Side-chain changes in a nanobody designed against a DUF433 domain-containing protein

The target was a DUF433 domain-containing protein from Actinomycetes, possibly a single domain of it, with the sequence: MTIGEGGKAVAIAYLERAVYDMRQVDRLLRLTPGTALRWIDGYTRVGKNYPPIIRESATGSPLVTWGEFVETSLLSVYRNAGVPMSRMRPIVQALKRRFGTKYPLAHVRPWVDQGRNLVYEAQEEVGLDAGLRIVVEARSGQLRLSPAAETFFESVEFERVTDELGHTSPVKIAARLYPYRNDRAVVIDPERRSGVPVVRSVPTEILAQMVRAGDDVDVIADWYDLSPGQVRAAVDYENSLAG

The starting binder was a nanobody (VHH) of 126 residues: QVQLVESGGGSVQAGGSLRLSCAASGNISSIIYAGWFRQAPGKEREGVAALNVPIGYTYYADSVKGRFTVSLDNAKNTVYLQMNSLKPEDTALYYCAAVPRYLSTGYLRPENYNYWGQGTQVTVSA

Predicted structure:
């Protein structure tokens, strides 16, 4: 038996699951085409190499892991900060070192308790722009999440994940995302339907297609053992992605 | 710099338990991994258990998995090794060690660790 295989192996296998290609990430996070590639794996422009924000260095792989997707979803909530997103690279890379993991922002510890102190210290170390701060100091001296960081944190369910052999990770990691603020029935889960948005286990796209085809919401709901509200949430969510 | 001081060693009969403590002082906020290593007479130092301090991942040698538990008390800056169901082959000088950098592998390899304690003796009699 290899050292570290038990608890870390469960969490790492979950986070390292290759779930998406770059176009799917752009679509799900409402990014302009090509943005996910630039943020995750870097790019070259006019002979200059722009390193990735998420990965330590460019790999050339078009496959995006669950951990990479989760951390990219954090970047997406800062898209309107008025500061170039490339300025997030120093903090993302510093957090990998400070927390000793490839996916620090997909673990719960940076977001809570004493982990916020490490984030705050890393922000000061790299000189992170005020508009990109993850942790801020309140008047009381208490460390709080910035509004953008709080939006991300509330969209993620952190839990101790369990593998098919019944082994449970020793730490809480990003298990799933709630991508639709209006209704948490819509979920993105790397263990369900290859990470497409679902209600329970039914892809939101399928529910929306049935409604567009003229099927009655109540009949669809009965067929899938869902509420009519859940079917409507799937339709509303899919409309929000298209628009 | 980091200083590490082990305690809790002693003699026990096979099947018994001991808890080792490793008190850390100095620049302890920089520590990423803390671990326990042991060296029996005539043998090379080997990794026993380790902990990623900021996140909480734990690592165990196969020979101790299920019997030993590594843990951390942040308030006391102390790393513990709870050793249960002790066997004579667990007899060794036990060392606490720490490293202030990310490790992608080799969490139980002694050459990856920068700071070391002086060791505490554990003796398990048949």
């Amino acid at each position: 038996m290899t050292i570290g295989e038990g608890g870390k192996a469960v969490a790492i296998a979950y986070l390292e699951r290759a779930v998406y290609d770059m176009r799917q990430v752009d679509r799900l996070l409402r990014l302009t085409p090509g943005t996910a590639l630039r943020w995750i794996d870097g790019y070259t422009r006019v002979g200059k190499n722009y390193p990735p924000i998420i990965r330590e260095s460019a790999t050339g792989s078009p496959l995006v892991t669950w951990g990479e997707f989760v951390e990219t979803s954090l970047l997406s909530v800062y898209r309107n900060a008025g500061v170039p997103m490339s300025r997030m690279r120093p903090i993302v890379q510093a957090l990998k070192r400070r927390f000793g993991t490839k996916y620090p922002l997909a673990h719960v510890r940076p977001w809570v308790d004493q982990g916020r102190n490490l984030v705050y210290e890393a922000q000061e170390e790299v000189g992170l722009d005020a508009g990109l701060r993850i942790v801020v100091e309140a008047r009381s001296g208490q460390l709080r999440l910035s509004p953008a960081a709080e939006t991300f944190f509330e969209s993620v369910e952190f839990e101790r994940v369990t593998d098919e052999l019944g082994h449970t990770s020793p730490v809480k990691i990003a298990a799933r995302l709630y991508p639709y603020r209006n209704d948490r029935a819509v979920v993105i889960d790397p263990e369900r339907r290859s990470g497409v948005p679902v209600v329970r286990s039914v892809p939101t796209e399928i529910l929306a297609q049935m409604v567009r085809a003229g099927d009655d919401v109540d009949v669809i709901a009965d067929w899938y053992d869902l509420s009519p509200g859940q079917v409507r949430a799937a339709v509303d969510y899919e409309n929000s992605l298209a628009g | 710099q980091v200083q590490l001081v082990e305690s809790g060693g002693g003699s026990v009969q096979a099947g018994g338990s001991l808890r080792l403590s490793c008190a850390a002082s100095g620049n302890i906020s920089s520590i990423i991994y803390a671990g326990w290593f042991r060296q029996a007479p005539g043998k090379e130092r080997e990794g026993v258990a380790a902990l990623n301090v900021p996140i909480g991942y734990t690592y165990y040698a196969d020979s101790v998995k299920g019997r030993f538990t590594v843990s951390l008390d942040n308030a006391k800056n102390t790393v513990y090794l709870q050793m249960n169901s002790l066997k004579p082959e667990d007899t060794a000088l036990y060392y606490c060690a720490a490293v202030p950098r990310y490790l992608s592998t080799g969490y139980l390899r002694p050459e990856n660790y920068n700071y070391w304690g002086q060791g505490t003796q554990v003796t398990v009699s048949a």

Residues are numbered sequentially along each chain, without an antibody numbering scheme. All structures were computed, and every effect on binding was estimated from those models rather than measured.

The site brought together helical target residues (K8, A11, R98, F99 and L118) and loop residues (G100, T101, H107, P170 and V171). The nanobody's CDR2 covered much of this surface, with Y57 lying against target K8, A11, H107, P170 and V171 and hydrogen-bonding to H107. CDR1 met the target at R98 and G100, and CDR3 at K8, G100 and T101. All mutations were made in the binder, and each step was compared with the baseline, the best design up to that point.

1. Y33T/T58L replaced Y33 in CDR1, which hydrogen-bonded to the backbone of target G100, and T58 in CDR2, which only grazed target G4. Engagement with the target was predicted to be severely impaired, and the starting design remained the baseline. No reliable binding pose emerged. Threonine was probably too short to supply tyrosine's hydrogen bond, although T58L may also have contributed.

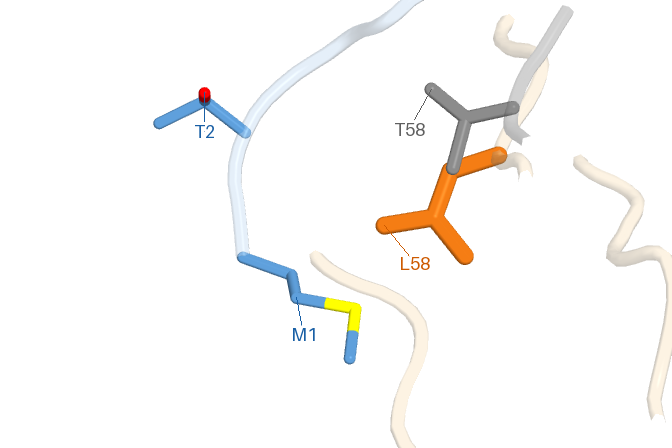
T58L near target M1 and T2, with the old side chain in gray, the new one in orange and target residues in blue, as in the other close-ups. Here and below, any dashes link polar atoms that lie close in one sampled model; some don't hold up in repeat predictions, and the text doesn't count them.

2. P100R/L108V altered two CDR3 residues, neither of which was in persistent contact with the target. The variant likely ranked alongside the baseline as a binder and was not retained. The new residues also stayed clear of the interface, which may explain why even exchanging a rigid proline for a charged arginine made little apparent difference.

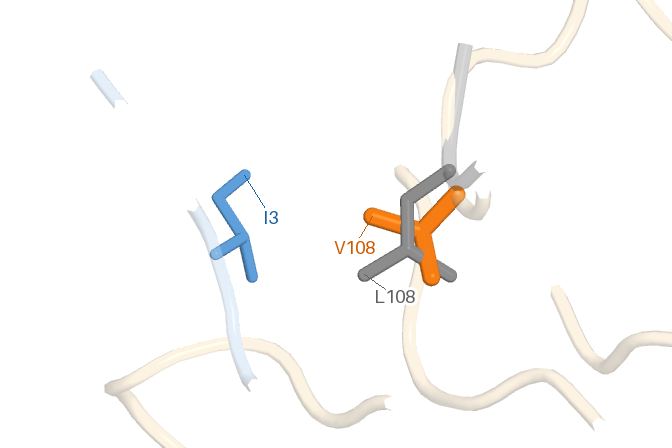
L108V beside target I3.

3. I32K/G56A changed I32 in CDR1, which rested against target R98, and G56 in CDR2, which brushed target V171. In the predictions this mutant looked like a large step backward, and it was discarded. It could not be placed on the target with confidence. Lysine may have been repelled by R98, or alanine may have strained a loop that relied on glycine's backbone freedom.

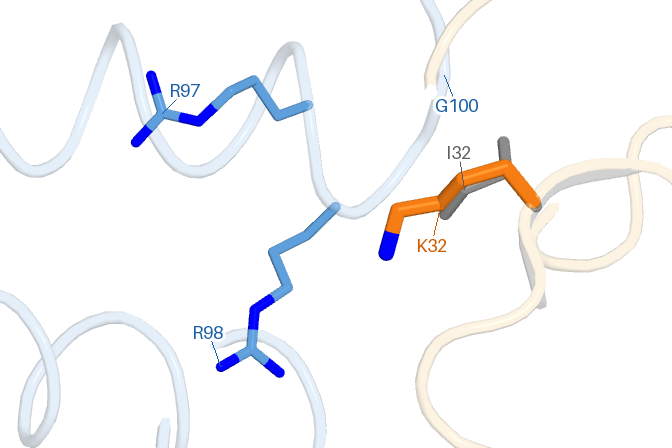
I32K superimposed on the baseline pose, with target R97, R98 and G100.

4. Y59K/Y102W exchanged Y59 in CDR2, which lay against target K8, and Y102 in CDR3, which covered target G100 and T101. The modelled interface was plausibly far less stable, so the baseline stood. No dependable pose was found. An aromatic ring is a good partner for lysine, whereas K59 would have set like charges together. The bulkier tryptophan may also have fitted poorly against the target loop.

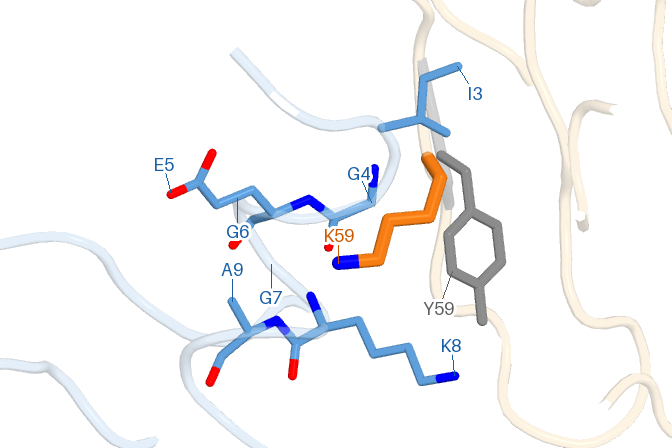
Y59K superimposed on the baseline pose, with target I3, G4, E5, G6, G7, K8 and A9.

5. N52M/I55S fell within CDR2, where N52 hydrogen-bonded to the backbone of target F99 and G100, and I55 nestled among target F99, T101, H107 and V171. With these mutations the target was expected to be held much more weakly, and they were dropped. The models gave no trustworthy arrangement of the complex. Methionine lacks asparagine's amide and serine offers little nonpolar surface, so lost hydrogen bonding, lost packing or both could have been responsible.

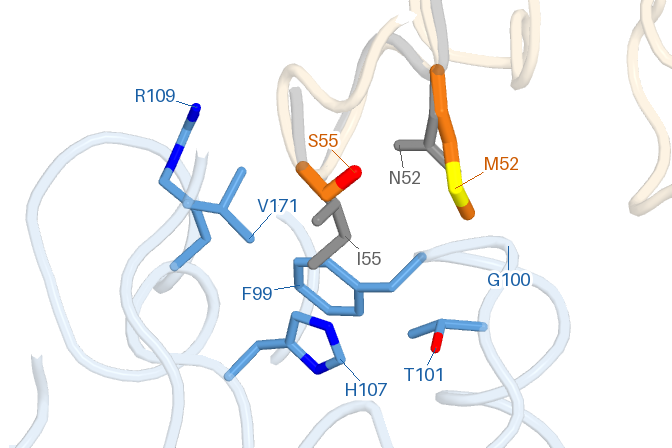
N52M/I55S superimposed on the baseline pose, with target F99, G100, T101, H107, R109 and V171.

6. P54F/I55M replaced P54 in CDR2, which sat against target F99 and L118, together with I55 in its neighboring pocket. The pair was predicted to impair engagement greatly and was not kept. The binding pose became uncertain even though both new residues were hydrophobic. Shape therefore seemed to matter: phenylalanine is larger than proline and does not constrain the backbone as proline does, while methionine is longer and more flexible than isoleucine.

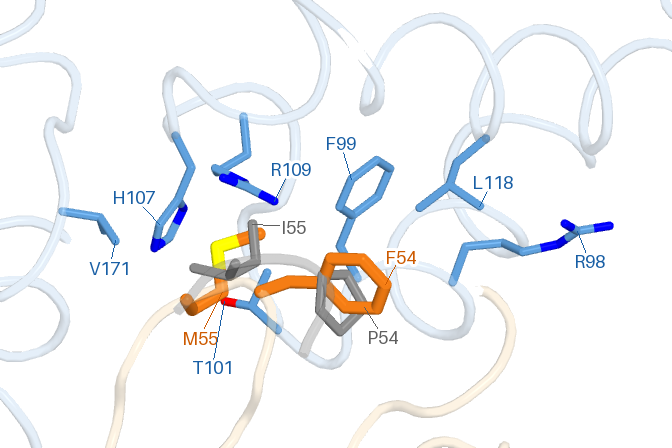
P54F/I55M with target R98, F99, T101, H107, R109, L118 and V171.

7. S30R/Y102R introduced arginine at S30 in CDR1, which had no regular target contact, and at Y102, which lay over target G100 and T101. The variant likely ranked above the baseline as a binder, and it became the new baseline. R30 formed a salt bridge with target E125 and packed against target R98 despite their like charges. R102 formed a salt bridge with target E56 and still touched G100. Reaching these glutamates apparently outweighed both the repulsion and the loss of binder N52's hydrogen bond to G100, though the share of each arginine was unresolved.

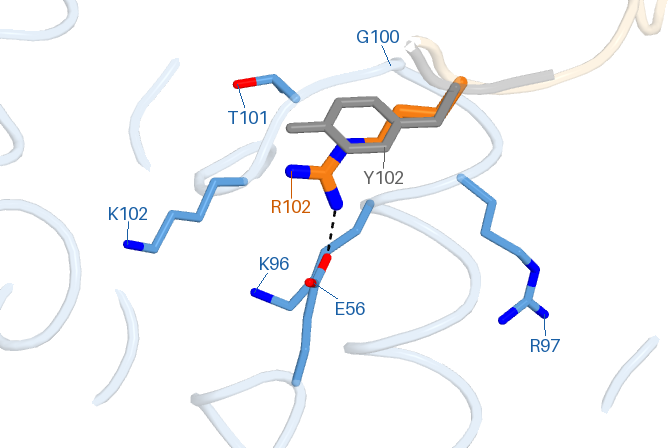
Y102R with target E56, K96, R97, G100, T101 and K102.

8. I28V/I55L shortened I28 in CDR1, which lay outside the interface, and moved the branch point of I55, which contacted target F99, T101, H107 and V171. The mutant looked like a wash in the predictions, and the baseline was unchanged. V28 made no lasting contact. L55 kept F99, T101 and H107 but exchanged V171 for R109, and binder R102 settled against T101. Leucine, with the same volume as isoleucine, seemed to fill the pocket about as well.

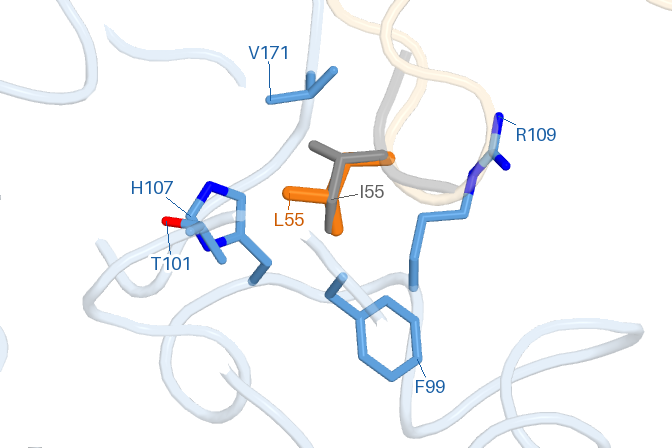
I55L with target F99, T101, H107, R109 and V171.

9. P54S/Y107F removed the proline lying against target F99 and L118, along with the hydroxyl of Y107 in CDR3, a residue hydrogen-bonded to target K8. The computed interface was plausibly much less stable, and neither mutation was carried forward. No convincing pose remained. Serine would have given up proline's rigidity and nonpolar contact, and the phenylalanine ring cannot accept tyrosine's hydrogen bond. Either loss might have sufficed.

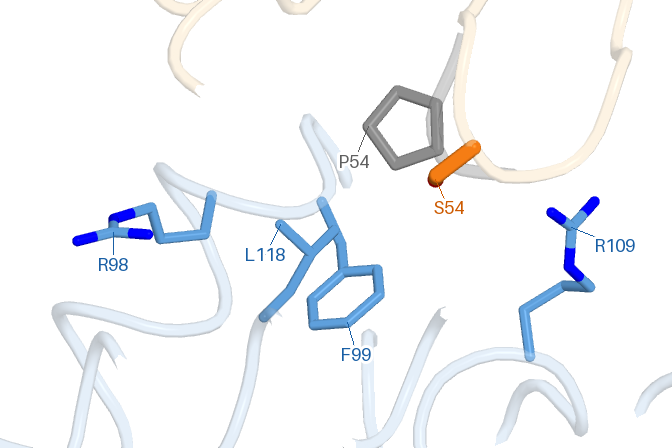
P54S superimposed on the baseline pose, with target R98, F99, R109 and L118.

10. I32R/N52L changed I32, still against target R98, and N52, now hydrogen-bonded to the backbone of target F99 alone. The predicted hold on the target was far weaker, and the variant was set aside. Its position on the target was poorly defined. As in steps 3 and 5, a positive charge beside R98 or a nonpolar replacement for N52 was a reasonable suspect, but neither was tested alone.

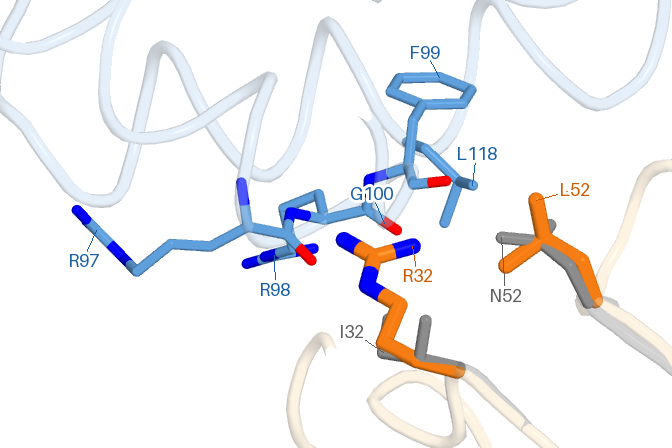
I32R/N52L superimposed on the baseline pose, with target R97, R98, F99, G100 and L118.

11. R30Y/I32E replaced two CDR1 residues that touched target R98, of which R30 also paired with target E125. Engagement was predicted to be strongly impaired, leaving the baseline in place. The complex had no well-supported pose. Tyrosine could not have maintained the salt bridge, and glutamate brought no evident rescue despite being opposite in charge to R98. Together with the lysine and arginine variants, this suggested that position 32 might be unsuited to long charged side chains of either sign.

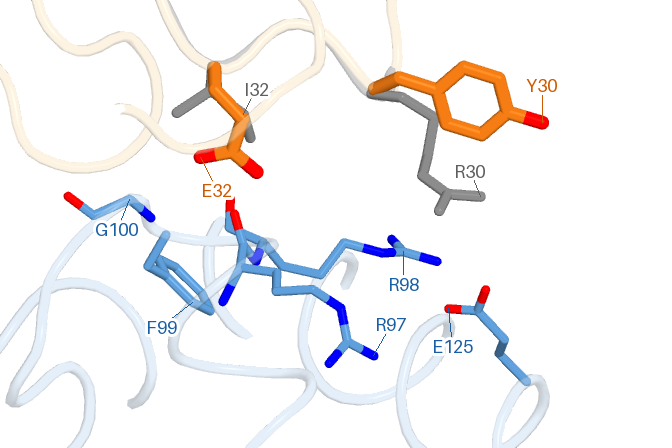
R30Y/I32E superimposed on the baseline pose, with target R97, R98, F99, G100 and E125.

12. R30Q/Y33L substituted R30, the partner of target E125 and R98, and Y33, which hydrogen-bonded to the backbone of target G100. The variant likely ranked far below the baseline as a binder and was rejected. A pose was obtained, and binder R102 gained contact with target T101, but neither Q30 nor L33 engaged the target consistently. The loss of the salt bridge and the backbone hydrogen bond offered a likely joint explanation.

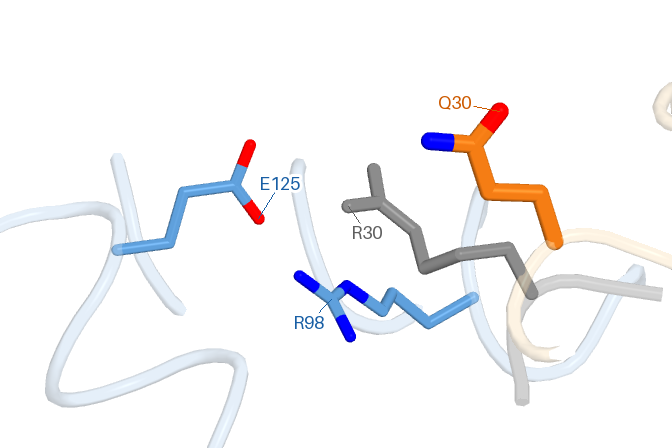
R30Q with target R98 and E125.

13. I32V/I55L trimmed the isoleucine against target R98 and placed leucine in the pocket formed by target F99, T101, H107 and V171. This mutant looked like an improvement in the predictions and was adopted as the baseline. V32 only skimmed target R97, R98, F99 and G100, while L55 again traded V171 for R109. The contacts did not clearly explain the gain. Because I55L had been neutral alongside I28V, the smaller valine at position 32 may have helped CDR1 settle, alone or in concert with L55.

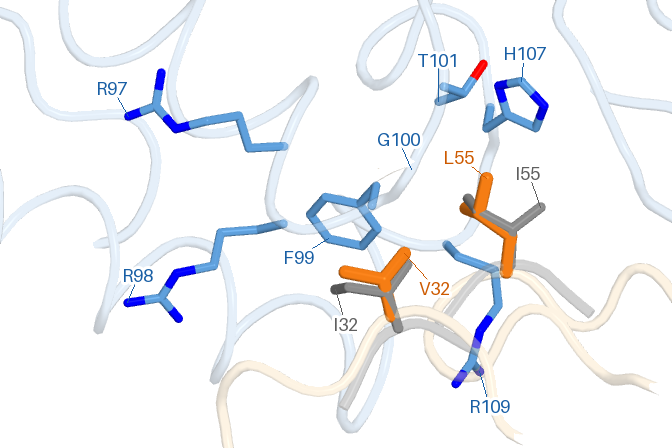
I32V/I55L with target R97, R98, F99, G100, T101, H107 and R109.

14. T105D/N114A altered two CDR3 residues that had no sustained contact with the target. The modelled interface was plausibly as stable as before, and the baseline was kept. D105 and A114 likewise remained unengaged, so the added negative charge presumably had no partner within reach.

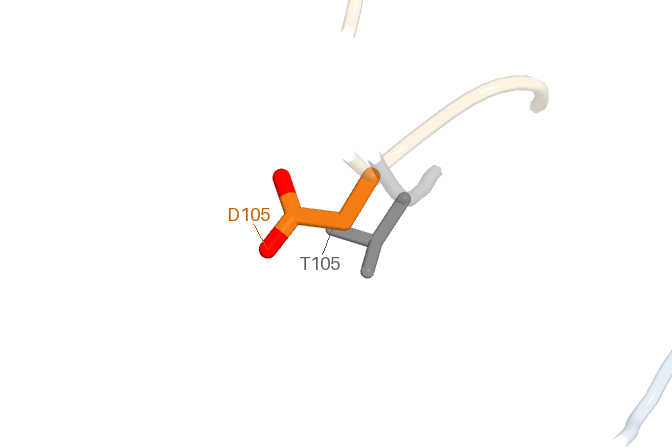
T105D, with no target residue close enough to be drawn.

15. R30S/R102Y restored the starting residues in place of R30, which met target E125 and R98, and R102, which met target E56, G100 and T101. The target was expected to be held far more weakly, and the arginines were retained. S30 lost contact, while Y102 still lay against G100 and T101 but had no salt bridge to E56. This mirrored step 7 and supported the value of the arginines as a pair, probably through their charge.

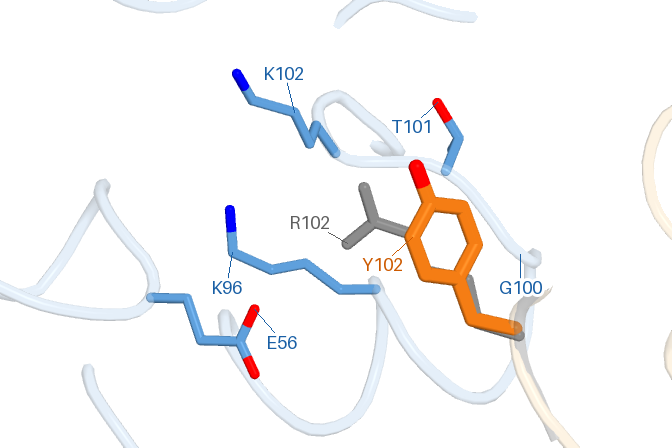
R102Y with target E56, K96, G100, T101 and K102.

The best design overall was the one from step 13, carrying S30R/I32V/I55L/Y102R: QVQLVESGGGSVQAGGSLRLSCAASGNISRIVYAGWFRQAPGKEREGVAALNVPLGYTYYADSVKGRFTVSLDNAKNTVYLQMNSLKPEDTALYYCAAVPRRLSTGYLRPENYNYWGQGTQVTVSA

It was predicted to bind far better than the starting design, and its interface was modelled with confidence. That model also showed a hydrogen bond from the backbone of binder P54 to target R109, binder Y59 against target E5 as well as K8, and framework N74 hydrogen-bonded to target Q114.

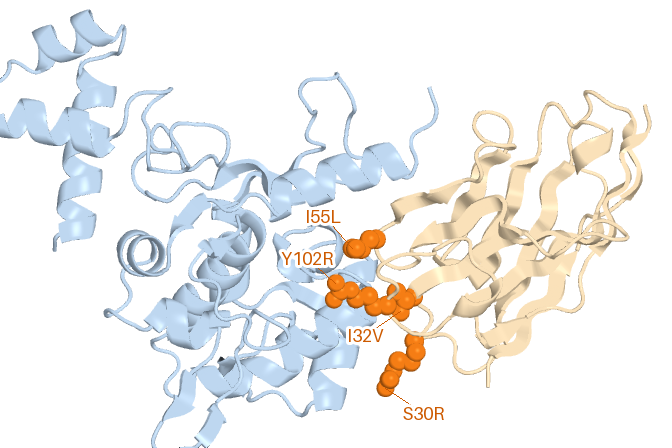
The whole final complex, with the target in pale blue, the binder in pale orange and the side chains that differ from the start as orange spheres.

The predictions favored a closely fitted nonpolar center supported by hydrogen bonds and salt bridges, although paired mutations left individual contributions uncertain. Around target F99, they favored proline at binder position 54 and leucine or isoleucine at 55, with valine or isoleucine at 32 beside target R98. The target backbone at F99 and G100 was best served by binder N52 and Y33, and the surface around target K8 and H107 by the tyrosines at 57 (never varied), 59 and 107. Arginines at 30 and 102 supplied the long, positive side chains that reached target E125 and E56. The models argued against charge at 32, lysine at 59, much larger or smaller residues at 54 and 55, and removal of the hydrogen-bonding groups, while the CDR3 mutations away from the target offered no predicted benefit.